# Tuning a minibinder against a bacterial N-acetyltransferase

The starting design is an 83-residue helical minibinder set against a bacterial N-acetyltransferase.

Target sequence: MKIFETQRLILRELKIEDISSLFQILNDKDTMSYYPSTYDISGVTKWIEKNMNSYRENGFGLWAVLLKKNNQFIGQCGISLQNINGKIVPEIGYHINKNFWNNGYATESAKACLEFGFKNLRLDEIFIHTYIKNIASQRIAEKIGMTKLYEYEKLLIAHNVKWNHVVYSKKC

Starting binder: MFNFKEDFEYYKKGNLDDDYLFYLILKKMLKKRKKPEDFSNEEIKEILNEFDEEYLEKVGFEELKNIGLDYLEMKEKLRKKRK

The predicted pose of the binder on its target:
């Protein structure tokens, strides 16, 4: 189901047919270098199913990002509920296929998700948190008008490691 | 069909982020069809023990309880905004 468009992009719900395209992104070590691991096919399937449930339950999730000009799948972007420093809050997340980096697509989709979250979902505050070494994600948060709030040491439970994360937000 | 034990064992392999663990906890709590304030500590212990009591106790019972309850509270707020 199409959710909205931007100047160059279409955002629609993820579907099972997206597994192969999303796998190319989430299994890629360069794209996932600020995560403790990559996703295999089963993990991508569970990711899509979790987001399909989130559309029904919450009215949002991570959406497929397509180019308007040719309907090419280039990544995902959307809103999810995240545990940030002990509190469940709405967060913008995104992953763009590395062949499409440096075209402003992540910023364009994230900004549109932020506006959708305020206007259509009536959210009061929306966050981004990221590993402190992920400078690109911090730049995007700044470009869409978020303010840096604080840093905290986050336990990555499955891997039993602690990484420092920086938290950004914007209020409606 | 959602299989809580199988999905939790897969999560423990580290191929999914911790949001998936929280998602599994939330699904268990939603099946009880209770408001967040109506859960007792004993009910939450029973929910968490259905996964792997030893693993979940190492992670932190109070942390996981508060995350699950906060998730339910957020979902109730979102549901009311959508009416």
């Amino acid at each position: 189901m199409k959710i909205f468009e931007t100047q160059r992009l279409i955002l629609r719900e993820l579907k099972i047919e997206d597994i192969s395209s999303l796998f190319q992104i989430l299994n890629d070590k360069d794209t996932m270098s600020y995560y403790p691991s990559t996703y295999d096919i089963s993990g991508v399937t569970k990711w899509i199913e979790k987001n399909m449930n989130s559309y029904r339950e919450n009215g949002f999730g991570l959406w497929a990002v397509l180019l308007k000009k040719n309907n090419q799948f280039i990544g995902q972007c959307g809103i999810s509920l995240q545990n940030i420093n002990g509190k469940i809050v709405p967060e913008i997340g995104y992953h763009i296929n590395k062949n499409f980096w440096n075209n402003g697509y992540a910023t364009e989709s994230a900004k549109a998700c932020l506006e959708f979250g305020f206007k259509n979902l009536r959210l009061d505050e929306i966050f981004i948190h990221t590993y402190i070494k992920n400078i690109a994600s911090q730049r995007i948060a700044e470009k869409i008008g978020m303010t840096k709030l604080y840093e905290y040491e986050k336990l990555l439970i499955a891997h039993n490691v602690k990484w420092n994360h920086v938290v950004y937000s914007k209020k409606c | 069909m959602f299989n809580f034990k199988e999905d939790f064992e897969y999560y423990k392999k580290g191929n999914l982020d911790d949001d998936y663990l929280f998602y599994l906890i939330l699904k268990k709590m939603l099946k009880k069809r209770k408001k967040p304030e109506d859960f007792s500590n004993e009910e939450i212990k029973e929910i968490l023990n259905e996964f792997d009591e030893e693993y979940l106790e190492k992670v932190g019972f109070e942390e996981l309880k508060n995350i699950g309850l906060d998730y339910l509270e957020m979902k109730e707020k979102l549901r009311k905004k959508r009416k």

All structures and binding effects here are model predictions, so experiments might show something different.

The binder's first helix and the following loop lie against the target around D40, G43 and K46. Helix 2 reaches from the target's L156–A158 stretch to its K50 and N53, and helix 4 also touches target I157. Helix 5 covers a hydrophobic patch formed by target F60, L81 and I88, with polar contacts to E57 and N58 alongside. Substitutions always refer to the binder, and each design is compared with the running best, initially the starting design.

## N15D

Binder N15, in the loop after helix 1, only grazes target residues S37 to D40. With aspartate here, the predicted outcome for binding is essentially no change.

D15 sits near the like charge of target D40, and binder D70 loses its salt bridge to target K87, apparently at little net cost. The starting design remains the running best.

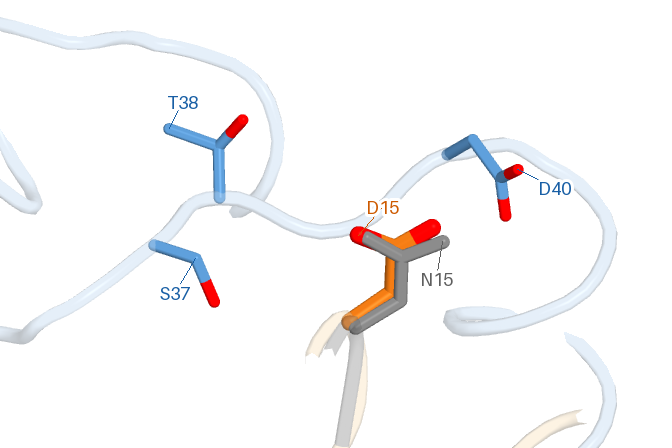
N15D beside target S37, T38 and D40, with the old side chain gray, the new one orange and target residues blue. These views use one predicted model apiece and draw its polar contacts as dashes; a bond that most other predictions lack is treated as absent in the text.

## Y20K

Binder Y20, on helix 2, rests against target K46 and K50. With Y20K, the binder is predicted to hold the target far less firmly.

K20 instead hydrogen-bonds to target Y39, while binder Y11 and D18 lose their bonds to the backbone of target A158. An aromatic ring can lie along the hydrocarbon stems of lysines, whereas another lysine is probably repelled. Y20 stays.

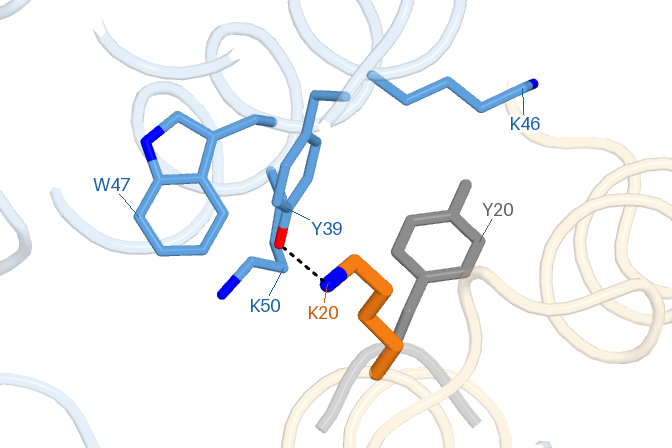
Y20K with target Y39, K46, W47 and K50.

## L26Y+F51L

Neither binder L26, on helix 2, nor F51, in a loop, keeps steady contact with the target. Bearing L26Y+F51L, the binder is expected to bind more strongly.

Y26 brushes target E57, and neighboring binder K27 gains a salt bridge to that glutamate. Binder D19 moves its hydrogen bond from target Q82 to the backbone of N83, while L51 stays off the interface. Better engagement of E57 may explain the gain, but neither substitution is tested alone. Both enter the running best.

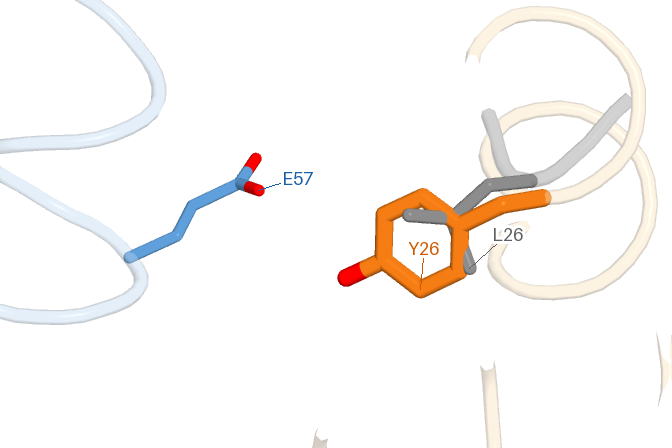
L26Y beside target E57.

## L16S

Binder loop residue L16 nestles against target Y39, G43 and K46. It becomes serine, and the computed outcome is a large decline in binding.

S16 only skims target Y39, A158 and H159, and binder Y20 loses contact with target K50. Serine is probably too small and polar to fill the space that leucine occupies. L16 is kept.

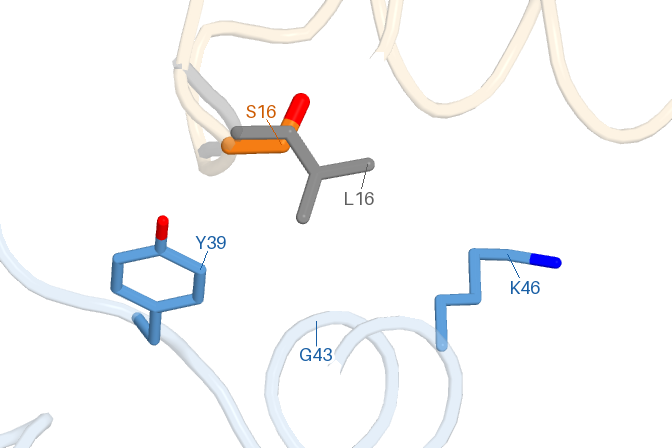
L16S with target Y39, G43 and K46.

## R82M

Binder R82, at the end of helix 5, hydrogen-bonds to the backbone of target E57 and leans on N58. With R82M, the modelled binder holds the target about as firmly.

Methionine keeps the N58 contact without the hydrogen bond, suggesting that this bond adds little. The running best keeps R82.

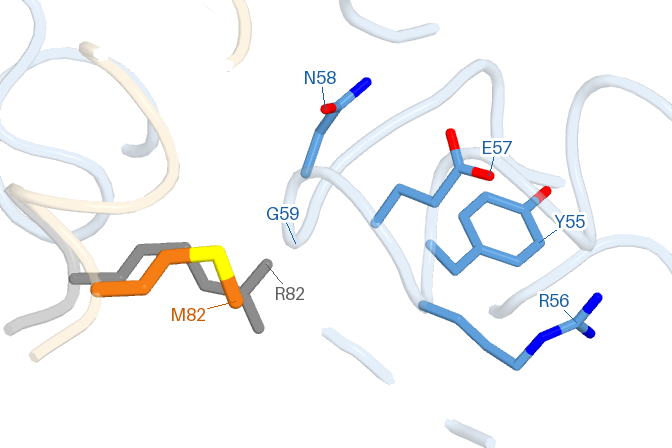
R82M beside target residues Y55 to G59.

## D19F+K81I

Binder D19, on helix 2, touches target Q82 and bonds to the backbone of N83. Binder K81, on helix 5, lies against target R122, bonds to its backbone and forms a salt bridge with D124. Bearing D19F+K81I, the binder is predicted to bind far more weakly.

No reliable bound arrangement emerges, so the new contacts are unknown. Replacing polar partners with hydrophobic side chains is a plausible cause, but the blame cannot be divided. Neither substitution is kept.

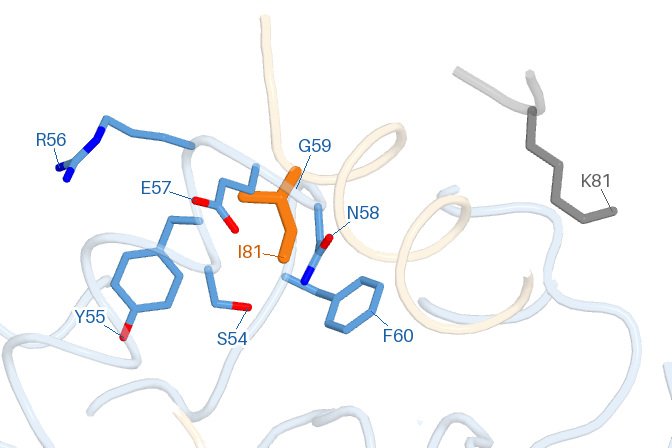
K81I, laid onto the earlier design's pose, with target residues S54 to F60.

## G14R

Binder G14, in the loop after helix 1, hydrogen-bonds through its backbone to target S37 and H159. When it becomes arginine, the predicted outcome is a decline in binding.

R14 gains a salt bridge with target D40, but the backbone bonds disappear, as do binder N15's bond to D40 and binder L16's contact with target G43. Glycine likely permits a close fit of the loop that a new charge pair cannot make up for. G14 stays.

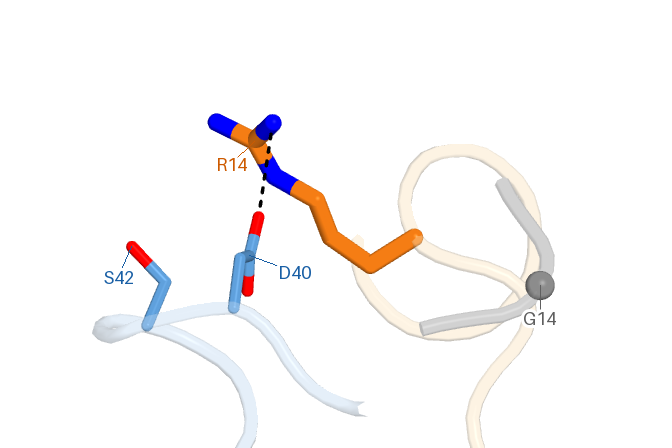
G14R with target D40 and S42, the old binder laid onto the new pose.

## D18A

Binder D18, at the start of helix 2, touches target L156 and I157 and hydrogen-bonds to the backbone of I157 and A158. With D18A, the binder is computed to hold the target far less firmly.

A18 makes no lasting contact, and binder Y10 and Y11 lose their bonds to target G43 and A158, respectively. The aspartate seems to be an anchor that also positions helix 1, and it is retained.

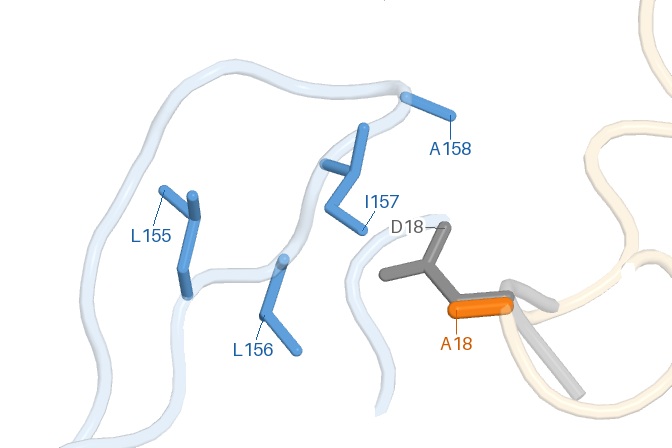
D18A beside target residues L155 to A158.

## Y23F+K75P

Binder Y23, on helix 2, lies against target K50 and hydrogen-bonds to N53. Binder K75, on helix 5, forms a salt bridge with target E57 and bonds to N58. Bearing Y23F+K75P, the binder is expected to bind much more weakly.

F23 touches K50 and N53 without the hydrogen bond, and P75 hardly reaches the target. Binder D70 and L78 also let go of target K87 and L81. Proline may distort helix 5, though the missing tyrosine hydroxyl could contribute. The pair is dropped.

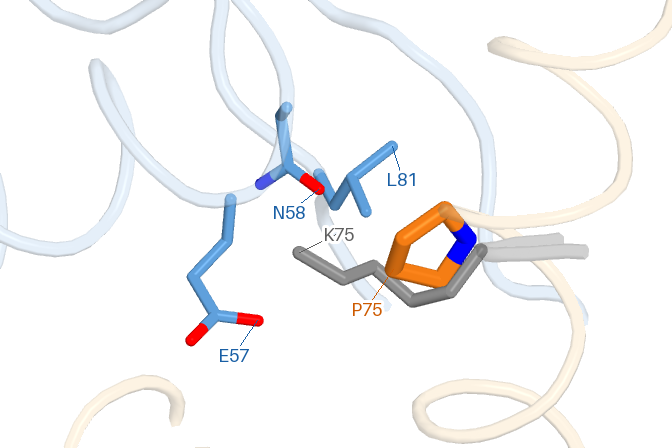
K75P with target E57, N58 and L81.

## D17E

Binder D17, in the loop before helix 2, has only glancing contact with target Y39. It is lengthened to glutamate, and predicted binding shows no real change.

E17 reaches target Y35, while binder D19 trades its bond to target N83 for interactions with Q82 and K50. These shifts seem to offer no net benefit, and D17 stays.

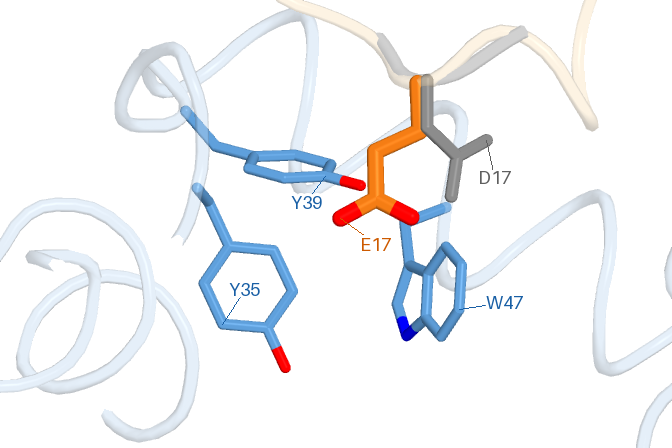
D17E with target Y35, Y39 and W47.

## D18T

Binder D18, which bonds to the backbone of target I157 and A158, now becomes threonine. With D18T, the binder is predicted to hold the target less firmly.

T18 touches target L156 but loses the backbone bonds, while binder D17 picks up target Y39, W47 and K50. Those contacts may explain why the loss is smaller than with alanine. Both variants suggest that the site needs the carboxylate, a good acceptor for backbone NH groups. D18 is kept.

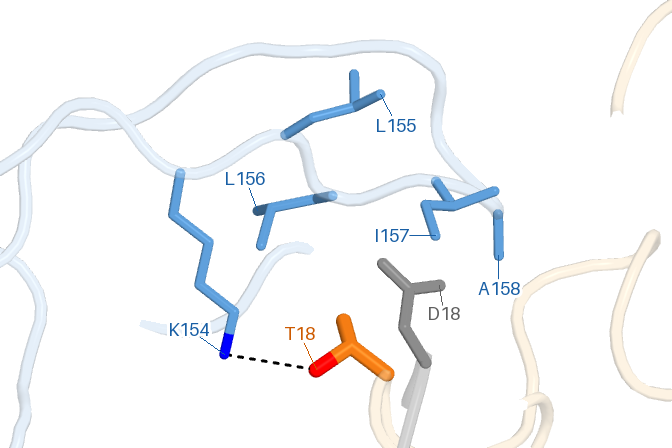
D18T beside target residues K154 to A158.

## K75H

On helix 5, binder K75 pairs with the charge of target E57 and both touches and hydrogen-bonds to N58. Bearing K75H, the modelled binder binds more strongly.

H75 lies against E57 and bonds to its backbone, so the salt bridge appears dispensable. A compact polar ring may fit this spot better than flexible lysine while, unlike proline, preserving the helix. K75H joins the running best.

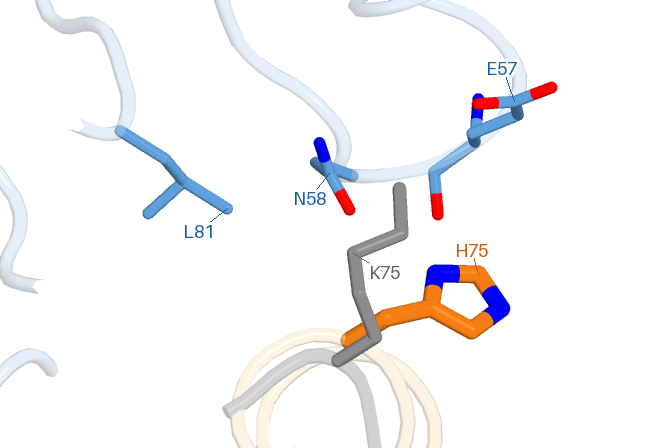
K75H with target E57, N58 and L81.

## Y71R

Binder Y71, on helix 5, covers target L81 and I88. Arginine takes its place, and the computed outcome for binding is about the same.

R71 keeps those contacts, presumably through its hydrocarbon stem, and bonds to the backbone of L81. It also approaches the positive charge of target K50, which may cancel any gain. Y71 stays.

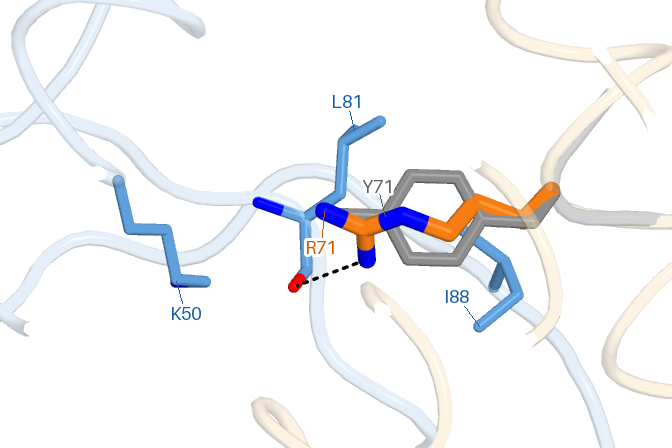
Y71R with target K50, L81 and I88.

## G68A+K81R

Both positions lie on binder helix 5. G68 has no stable target contact, while K81 engages target R122 and D124. With G68A+K81R, the binder is expected to hold the target less firmly.

R81 preserves the backbone bond and salt bridge, and A68 stays clear of the target. On helix 2, however, binder F22 loses target I157 and binder K27 loses its salt bridge to target E57. The helices may have shifted, though this design alone cannot say which substitution is responsible. Neither is carried forward.

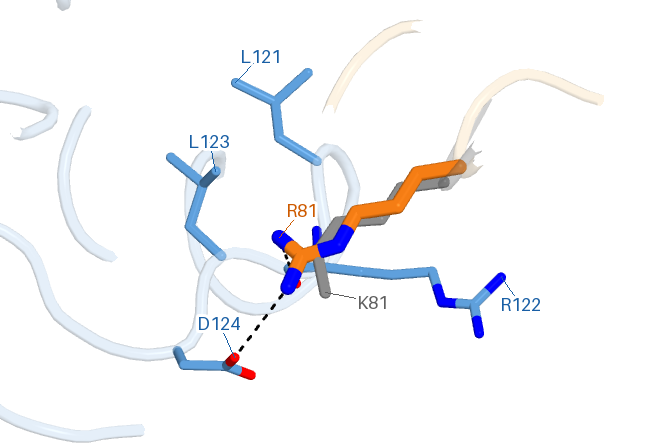
K81R in the paired design, beside target residues L121 to D124.

## K81R

Here binder K81, the partner of target R122 and D124, changes alone. Bearing K81R, the binder is predicted to bind with roughly unchanged strength.

Arginine again supplies the backbone bond and salt bridge, so either positive side chain seems to serve. This points to G68A, alone or in combination, as the cause of the previous decline, perhaps through crowding inside the binder. K81 stays.

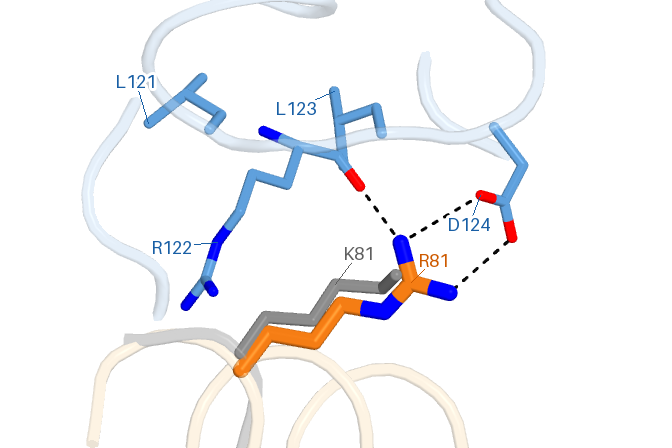
K81R alone, beside target residues L121 to D124.

## Y55T

Binder Y55, on helix 4, rests against target I157. It becomes threonine, and the predicted outcome for binding is an improvement.

T55 has no persistent target contact. Farther away, binder N15 settles against target D40, and the backbone of binder K81 bonds to target R122. The local contacts do not explain the gain, although removing a bulky ring might let the binder seat better overall. Y55T enters the running best.

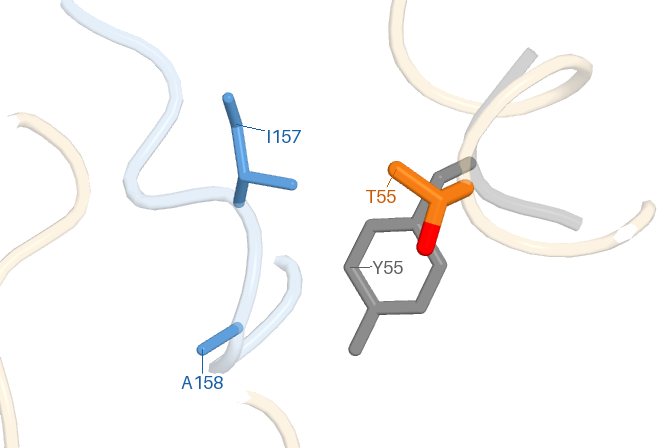
Y55T with target I157 and A158.

## K58W

Binder K58, also on helix 4, hydrogen-bonds to the backbone of target I157 and touches N160. With K58W, the binder is computed to hold the target less firmly.

Tryptophan spreads across target L155, I157 and N160 but loses the hydrogen bond. The extra hydrophobic contact apparently does not repay that loss, and K58 is kept.

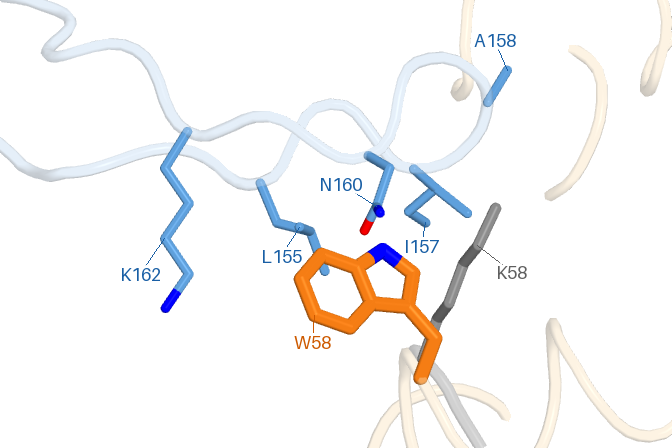
K58W with target L155, I157, A158, N160 and K162.

## The overall best and what the target wants

The best design carries L26Y+F51L+Y55T+K75H. It is predicted to bind far better than the start, with a confidently modelled interface.

Final binder: MFNFKEDFEYYKKGNLDDDYLFYLIYKKMLKKRKKPEDFSNEEIKEILNELDEETLEKVGFEELKNIGLDYLEMHEKLRKKRK

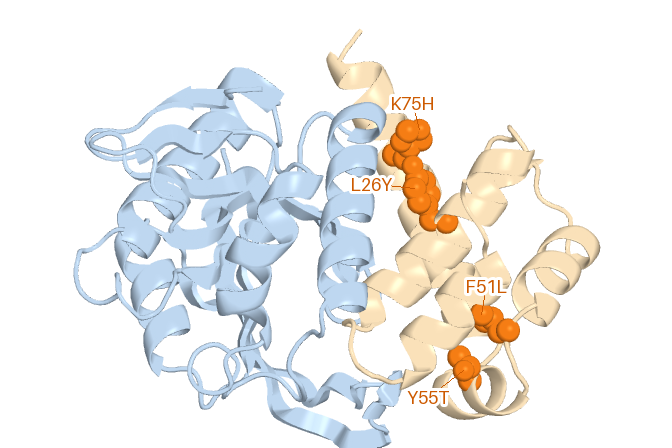
The whole final complex, with the target pale blue, the binder pale orange and side chains that differ from the start as orange spheres.

The predictions favor preserving the binder's first loop and the start of helix 2. That means glycine at 14 for a close backbone approach, a hydrophobic leucine at 16 against target Y39 and G43, aspartate at 18 for the backbone of target I157 and A158, and an aromatic ring at 20 along target K46 and K50.

Around target E57, they favor a polar group of binder residues: in the final complex, Y26 and H75 hydrogen-bond to it and K27 supplies a salt bridge. Helix 5 also covers target L81 and I88, where binder position 71 accepts tyrosine or arginine, and binder position 81 takes lysine or arginine opposite target D124. On helix 4, threonine is preferred to tyrosine at 55, and a hydrogen-bonding lysine to tryptophan at 58.

Binder positions 15, 17 and 82 tolerate the substitutions tried. The predictions argue against shrinking positions 16 or 18, or placing a positive charge at 14 or 20. With less certainty, because these come in pairs, they also discourage proline within helix 5, added bulk at 68, and hydrophobic replacements at 19 and 81.